# Side-chain swaps in a minibinder against an AlpA family phage regulatory protein

The target is an AlpA family phage regulatory protein.

Target sequence: MRLLSFNELKAAKGVPYAKQHIYRLMASGEFPRSVQLSANRVAWLESEIDSWINERIDARNRVAA

Starting binder sequence: GLSPEEAADAAIALHKEIAPEYRALRGDEARRRMIRRAIAGVEEDAVLEALVRYSQVMAGDADSEEKHEMHTMMNRVRAEELERRRAAQ

Folding the sequences together gives this model.
Amino acid sequence: MRLLSFNELKAAKGVPYAKQHIYRLMASGEFPRSVQLSANRVAWLESEIDSWINERIDARNRVAA
Amino acid sequence: GLSPEEAADAAIALHKEIAPEYRALRGDEARRRMIRRAIAGVEEDAVLEALVRYSQVMAGDADSEEKHEMHTMMNRVRAEELERRRAAQ
């Protein structure tokens, strides 16, 4: 199990979003929720980010009717 | 009550009001007073909780010391305000 910081979302996974956008997506249920590591630190589970990416790849591969 | 999305939007808007003022002020007391006034004006507790969660994301490990300090102050003032509201019930 690996936790990713905000910077690692882009550097390791290619997630291109600014912090404000990620927060908005989390609130709407469209991005994995963060884990609080301490008062000033948050992170994301790598497995959940991978799943999120895979779901978007799957959506791209489906032919729209 | 507010939806999670409505609370998030309100929190983002409030943070956008607080952050520039925090940068412009000097001294912990002036900054704390400004944050206390801003937080006291928020009727929905859900917006206060969303504010701290958003602030925590904004203070992430690539950010400046100023953002970490602001988040710490916001979190403390929010906790104090929620305690005051609870005690008043």
């Amino acid at each position: 199990m690996r936790l990713l910081s905000f910077n690692e979302l882009k550097a390791a996974k290619g997630v291109p979003y600014a912090k404000q956008h990620i927060y908005r997506l989390m609130a709407s249920g469209e991005f994995p929720r963060s884990v609080q590591l301490s008062a000033n630190r948050v992170a994301w589970l790598e497995s959940e980010i991978d799943s999120w990416i895979n779901e978007r790849i799957d959506a791209r591969n489906r032919v729209a009717a | 009550g507010l939806s999670p999305e409505e609370a998030a939007d309100a929190a983002i808007a409030l943070h956008k009001e607080i952050a520039p003022e925090y940068r412009a002020l000097r001294g912990d007391e002036a900054r704390r007073r400004m944050i206390r006034r801003a937080i006291a004006g928020v009727e929905e507790d859900a917006v206060l909780e969303a504010l701290v969660r958003y602030s925590q994301v904004m203070a992430g490990d690539a950010d400046s010391e100023e953002k970490h300090e602001m988040h710490t102050m916001m979190n403390r003032v929010r906790a104090e305000e929620l305690e005051r509201r609870r005690a008043a019930q």

All structures and binding outcomes here are computational predictions, not experimental measurements.

## Binder helices 1 and 3

Q: Does K16S, in binder helix 1, weaken or strengthen the association with the target?

A: It is predicted to weaken it. The binder's Lys16 hydrogen-bonds to target Gln20, and serine is probably too short to span that gap. The variant has no reliable bound structure in which to check this. The starting design remains the parent, the best design so far and the one on which the next swap is made.

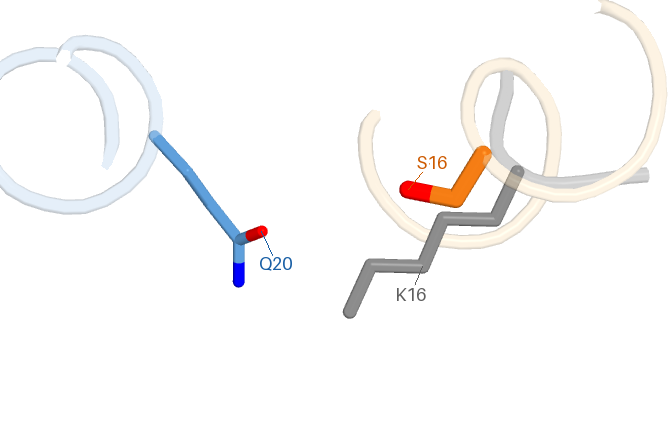
K16S is overlaid on the parent's pose near target Gln20, with the old side chain gray, the new one orange and the target blue. Throughout, dashed lines are the polar contacts of just the one model drawn; a bond that most other predictions lack is treated as absent in the text.

Q: Would you keep or drop Q56R, in helix 3?

A: Drop it; predicted binding suffers badly. The binder's Gln56 lies against target Gln36, Ala39 and Val42 and hydrogen-bonds to the backbone of Ser38 and Ala39. A longer, charged arginine may not fit there in this parent, but its placement is too uncertain to tell.

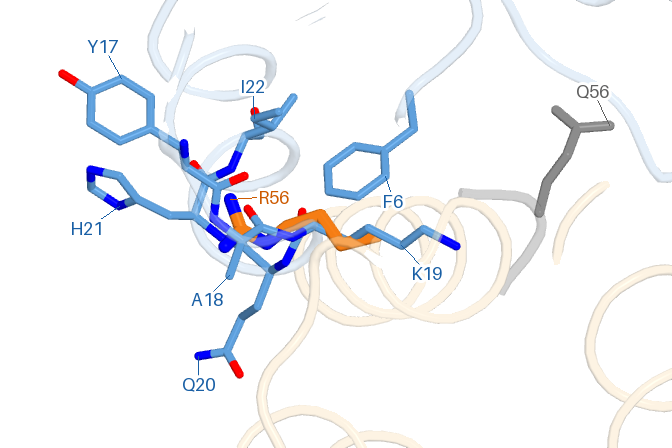
Q56R is overlaid on the parent's pose, with target Phe6 and Tyr17 through Ile22 drawn.

Q: Would you rate M58R, also in helix 3, as positive, negative or null for affinity?

A: Strongly negative, the prediction says. The binder's Met58 rests against target Lys19 and hydrogen-bonds to it through its own backbone. Arginine would bring a positive charge close to that lysine, so repulsion is a plausible cause, although no dependable pose emerges.

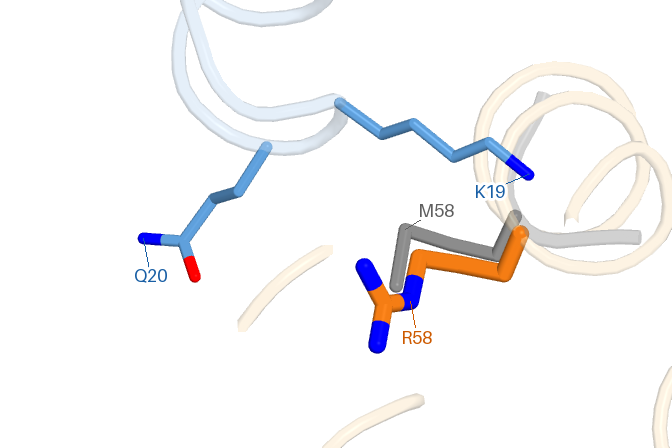
M58R is superimposed on the parent's pose beside target Lys19 and Gln20.

Q: How would you characterise the impact on the bound state of A8L, in helix 1, together with D61S, in the loop after helix 3?

A: The modelled bound state is greatly destabilised. The binder's small Ala8 sits against target Tyr23, while its Asp61 only grazes target Ser5, Asn7 and Arg41. Leucine might crowd the tyrosine, but with paired swaps and no trustworthy structure, neither can take the blame alone.

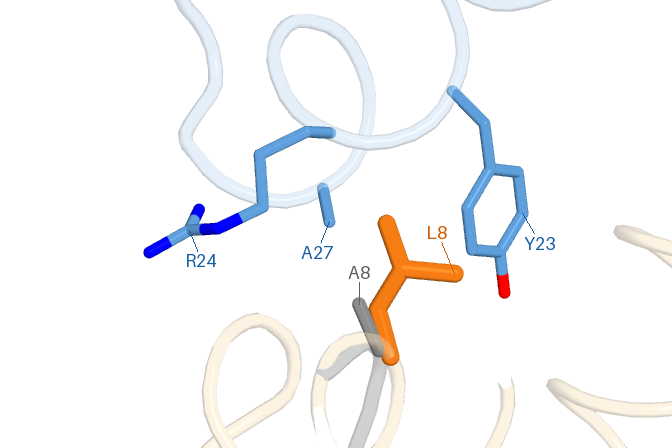
A8L is laid onto the parent's pose with target Tyr23, Arg24 and Ala27.

Q: Is binding lost or gained with A50N and V57M, both in helix 3?

A: Predicted binding is gained, and this variant becomes the parent. The binder's Asn50 keeps alanine's backbone hydrogen bond to target Tyr23 and adds a side-chain bond and packing there. Where Val57 met only target Lys19, Met57 gives up a backbone bond to it but lies against Lys19, Ile22, Tyr23, Val42 and Trp44. A long, flexible, nonpolar side chain seems well suited to this largely hydrophobic patch, though the two swaps are not tested separately.

Elsewhere, binder Ala59 meets target Asn40, and binder Asp61 bonds to the backbone of target Phe6 and Asn7. The binder's Gln56 and His71 lose some of their contacts along target Ser38 to Asn40.

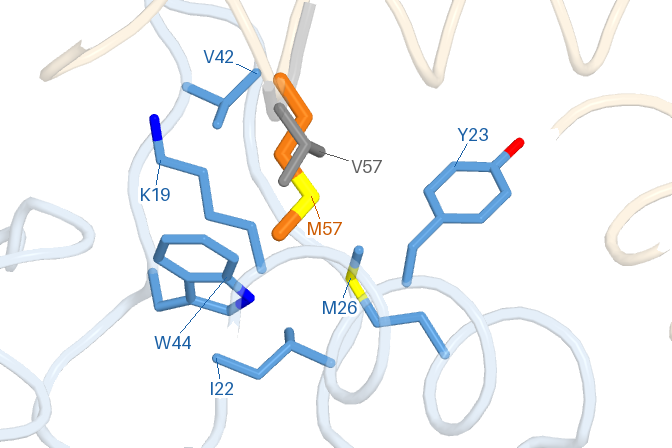
V57M is shown among target Lys19, Ile22, Tyr23, Met26, Val42 and Trp44.

Q: Up, down or flat: binding after I12V, in helix 1?

A: Down, by the prediction. In this parent, binder Ile12 touches target Gln20, Tyr23 and Arg24, whereas valine, one carbon smaller, reaches only Gln20. The extra carbon apparently helps fill the space against the target helix. Farther off, the backbone of binder Asp61 loses its hydrogen bond to target Lys19.

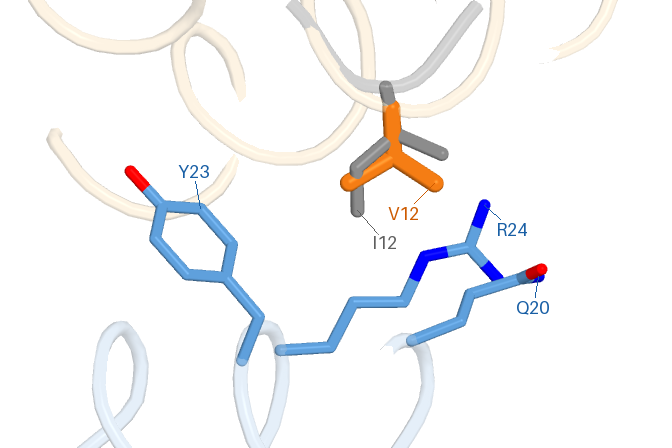
I12V is shown with target Gln20, Tyr23 and Arg24.

## The loop after helix 3 and the neighbouring helices

Q: Does G60S, in the binder's loop, weaken or strengthen the association?

A: It strengthens the predicted association greatly, and Ser60 joins the parent. Like glycine, it hydrogen-bonds through its backbone to target Lys19, but it also rests against target Arg41 and bonds to the backbone of Val42. A small hydroxyl-bearing side chain is a natural partner for the exposed edge of a strand. That seems to outweigh the packing lost between binder Met57 and target Val42, and between binder Ala59 and Thr72 and target Asn40.

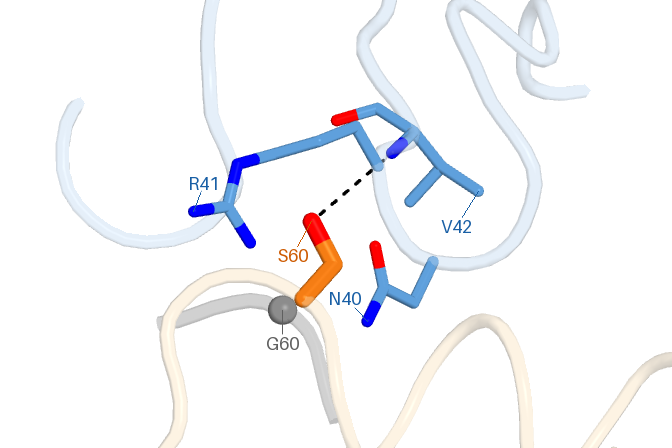
G60S appears beside target Asn40, Arg41 and Val42.

Q: Would you keep or drop S60D, at the same loop position?

A: Drop it; computed binding falls sharply, and no convincing complex is found. Target Arg41 might seem to invite an acid, but the binder's Ser60 also bonds to the backbone of target Val42. Aspartate is larger and its charged side chain cannot donate a hydrogen bond, which may make it a poor substitute.

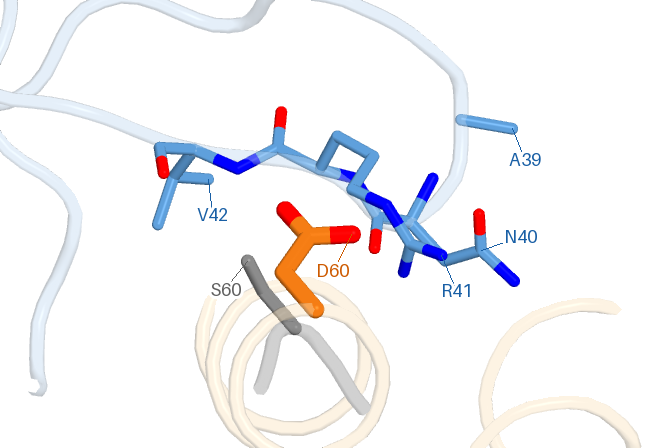
S60D is overlaid on the parent's pose beside target Ala39 through Val42.

Q: Is A8G with I12V, both in helix 1, positive, negative or null for affinity?

A: Strongly negative for predicted affinity. Binder Gly8 hardly reaches target Tyr23, where alanine sat, and Val12 again loses target Tyr23 and Arg24. Binder Gln56 also stops packing against target Ala39. I12V was costly alone in an earlier parent, and glycine may add to the cost by removing a methyl group and making the helix less stable.

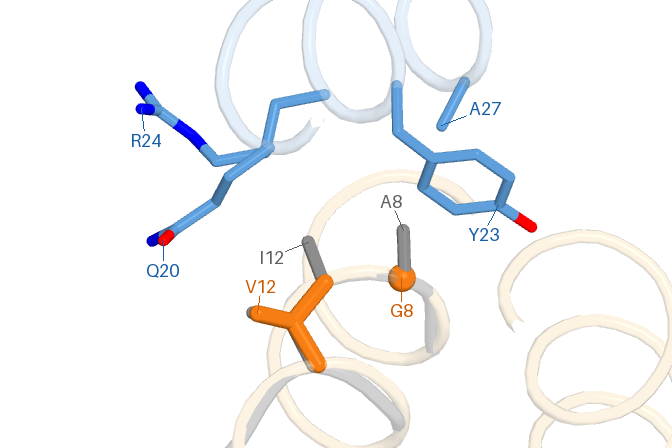
I12V and A8G are shown with target Gln20, Tyr23, Arg24 and Ala27.

Q: What does Q56R do to the bound state of the present parent?

A: The modelled bound state is stabilised, and Arg56 is carried forward. It keeps glutamine's contacts with target Gln36 and Ala39, adds a hydrogen bond to Gln36, and extends along Asn40 and Val42. Binder Met57 also regains target Val42.

The same swap was very unfavourable in the starting design. Presumably the intervening swaps at binder positions 50, 57 and 60 seat this region so that arginine's length and hydrogen-bond donors become useful.

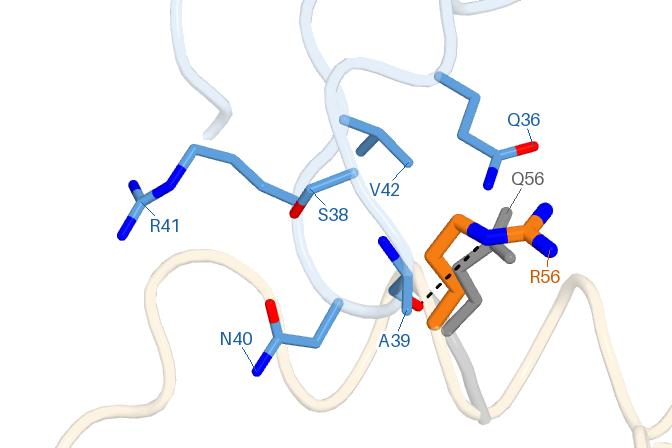
Q56R is shown with target Gln36 and Ser38 through Val42.

Q: Is binding lost or gained with R53Y and M57E, both in helix 3?

A: Predicted binding declines steeply. Binder Tyr53 lies against target Tyr23, as arginine did. Glu57 touches target Tyr23 and Met26 and makes a backbone bond to Lys19, but loses methionine's packing with Lys19, Ile22, Val42 and Trp44. Putting a charge by that hydrophobic patch is a likely problem, although R53Y may contribute.

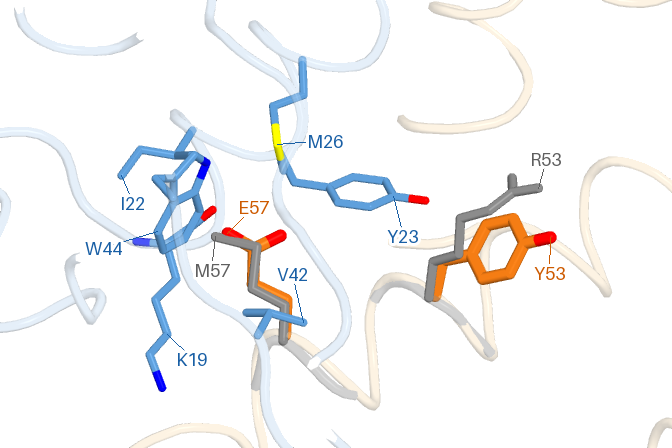
M57E and R53Y appear with target Lys19, Ile22, Tyr23, Met26, Val42 and Trp44.

## The start of helix 1 and the end of helix 3

Q: Up, down or flat: binding after E5A, early in helix 1?

A: About flat in the prediction, so the parent stays. Binder Glu5 leans on target Ser28, while alanine only brushes Ala27. This contact at the rim appears to contribute little.

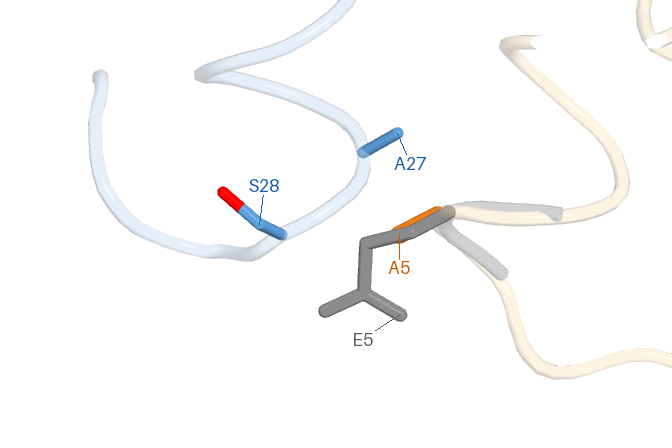
E5A is shown near target Ala27 and Ser28.

Q: Do R56S, in helix 3, and D61H, in the loop, together weaken or strengthen the association?

A: They are predicted to weaken it severely. Binder Ser56 keeps the hydrogen bonds to target Gln36 and Ala39 but none of arginine's packing. Binder Asp61 bonds to target Ser5 and the backbone of Phe6 and Asn7, at the start of a helix, where free amide groups favour a negative charge. His61 trades those bonds for packing against target Ser5, Phe6 and Lys19 and a bond to the Val42 backbone. Binder Met58 and Ser60 also lose their backbone bonds to target Lys19. Either swap, or both, could be responsible.

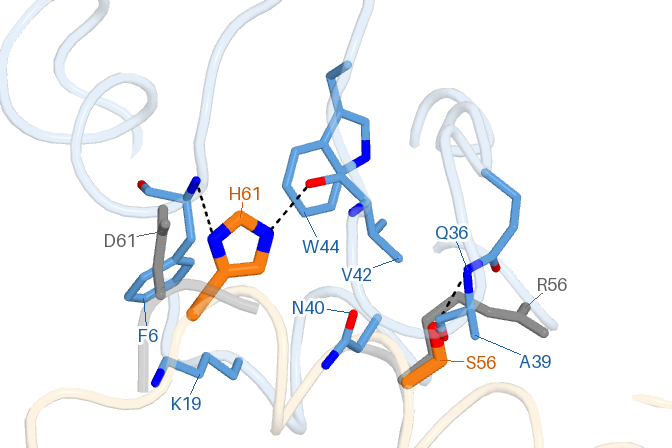
D61H and R56S are shown with target Phe6, Lys19, Gln36, Ala39, Asn40, Val42 and Trp44.

Q: Would you keep or drop E5R, in helix 1?

A: Drop it; expected binding is far poorer, and the binder cannot be placed reliably. Alanine was tolerated here, so losing the contact with target Ser28 is unlikely to be the reason. More plausibly, the new arginine repels target Arg24 or disturbs its salt bridge with binder Asp9.

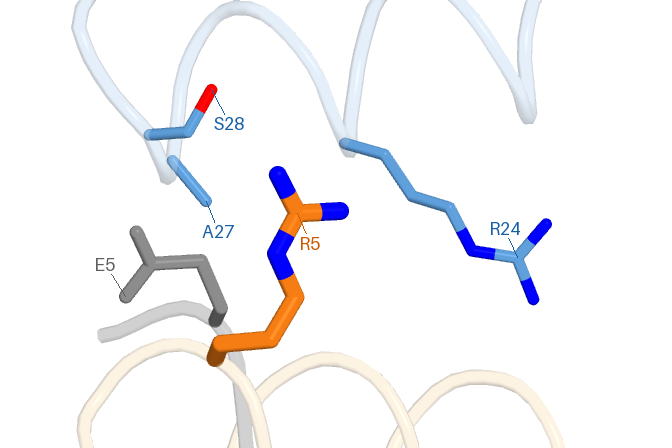
E5R is laid onto the parent's pose near target Arg24, Ala27 and Ser28.

Q: How would you rate A8L on its own: positive, negative or null for affinity?

A: Strongly negative, as computed. Binder Leu8 still touches target Tyr23, but binder Ile12 loses that tyrosine, binder Glu5 leaves target Ser28, and binder Arg56 loses its hydrogen bond to target Gln36. The bulkier side chain probably props helix 1 away from a surface that alanine fits closely.

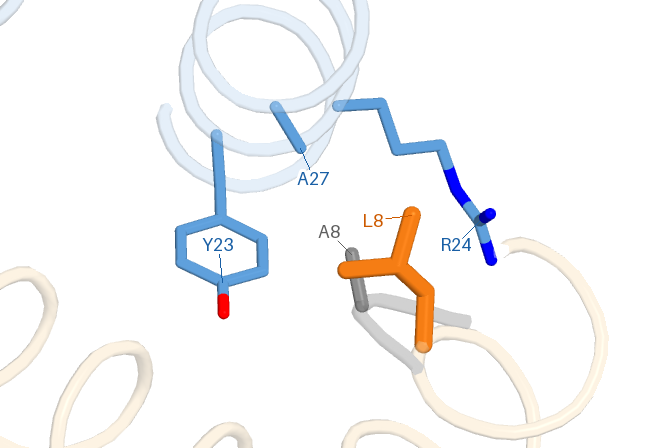
A8L appears with target Tyr23, Arg24 and Ala27.

Q: How would you characterise the impact of R56Y, in helix 3, on the bound state?

A: The predicted bound state is greatly destabilised. Binder Tyr56 packs broadly and bonds to the backbone of target Ser38 and Arg41, but gives up arginine's hydrogen bonds to Gln36 and Ala39. Although the binder's loop gains contacts, its Ile12 loses target Tyr23, its Met57 loses target Val42, and its Met58 loses the backbone bond to target Lys19. The rigid ring may be accommodated at the expense of the wider interface.

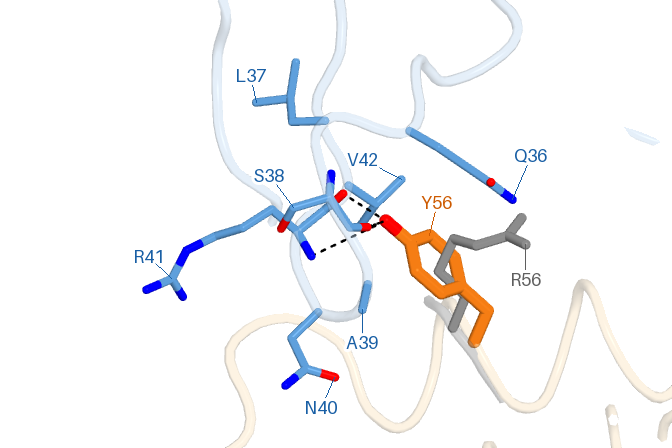
R56Y is shown along target Gln36 through Val42.

## Around target Tyr23 and Arg24

Q: Is binding lost or gained with D9M, in helix 1, and N50Q, in helix 3?

A: Modelled binding declines. Binder Asp9 forms a salt bridge with target Arg24, whereas uncharged Met9 finds no lasting partner. Binder Gln50 retains asparagine's hydrogen bonds to target Tyr23 but not its packing. Both losses could matter, and this variant cannot separate them.

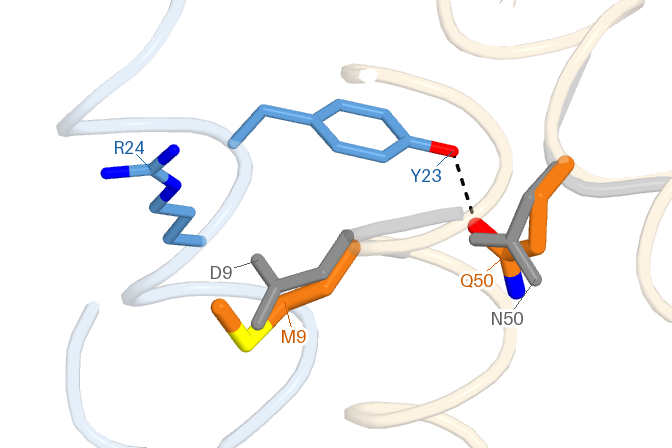
N50Q and D9M are shown with target Tyr23 and Arg24.

Q: Up, down or flat: binding after E5L and D9E, both in helix 1?

A: Roughly flat, by computation, and the parent is retained. Binder Glu9 preserves the salt bridge with target Arg24 and also packs against it, while Leu5 contacts that arginine in place of target Ser28. Binder His71 gains a hydrogen bond to target Asn40. The added contacts bring no clear benefit, but the result suggests that either acid can serve at position 9.

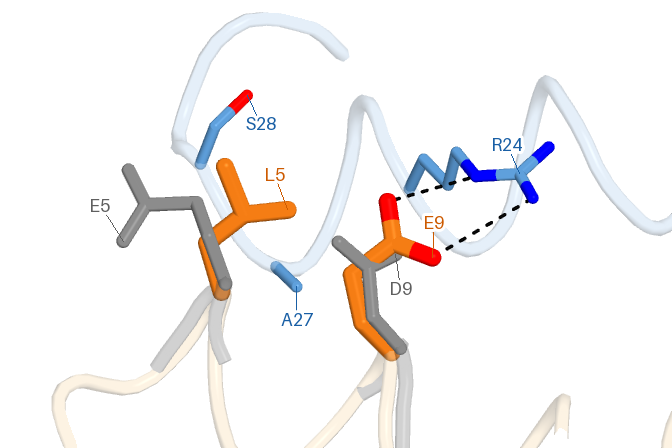
E5L and D9E appear beside target Arg24, Ala27 and Ser28.

Q: Do R53Q and R56F, both in helix 3, weaken or strengthen the association?

A: They weaken the predicted association by a wide margin. Binder Gln53 stays against target Tyr23 and adds a hydrogen bond to it. Binder Phe56 covers target Gln36 and Ala39 through Val42, but its ring cannot make arginine's hydrogen bonds, and binder Met57 loses target Val42. The resemblance to R56Y points toward position 56, without clearing R53Q.

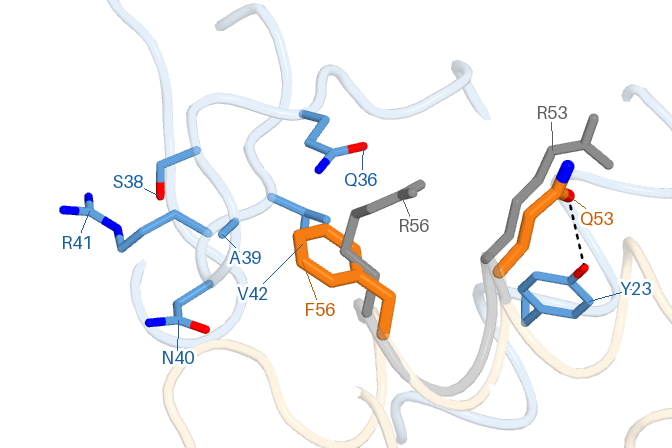
R56F and R53Q are shown with target Tyr23, Gln36 and Ser38 through Val42.

## The whole interface

The best design overall carries A50N, Q56R, V57M and G60S. It is predicted to bind far better than the starting design, and its interface is modelled with confidence.

Final binder sequence: GLSPEEAADAAIALHKEIAPEYRALRGDEARRRMIRRAIAGVEEDAVLENLVRYSRMMASDADSEEKHEMHTMMNRVRAEELERRRAAQ

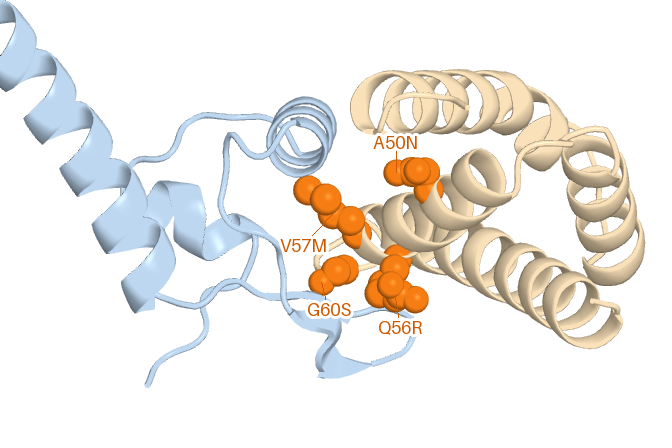
The final complex is shown with the target pale blue, the binder pale orange and the side chains that differ from the start as orange spheres.

Along the target helix bearing Tyr23 and Arg24, the predictions favour a close fit from binder helix 1: alanine at position 8, isoleucine at 12, and probably an acid at 9. Binder position 5 is more forgiving, but disfavours arginine. From helix 3, the binder's Asn50, Arg53 and Tyr54 also gather around target Tyr23.

Farther along the binder, the predictions favour a flexible, nonpolar methionine at 57, introduced together with Asn50, to reach target Ile22, Val42 and Trp44. They favour a small hydrogen-bond donor, serine, at 60, and arginine at 56 once these neighbours are in place. The best design also retains Met58 against target Lys19 and Asp61 at the start of the helix bearing target Phe6.

Single swaps argue against leucine at binder position 8, shortening at 12 or 16, tyrosine at 56, arginine at 58 and aspartate at 60. Paired swaps cast less certain doubt on glycine at 8, serine or phenylalanine at 56, an acid at 57 and replacing Asp61. Overall, the predictions favour side chains that match their local partners while leaving the binder closely seated on target Lys19 and Tyr23.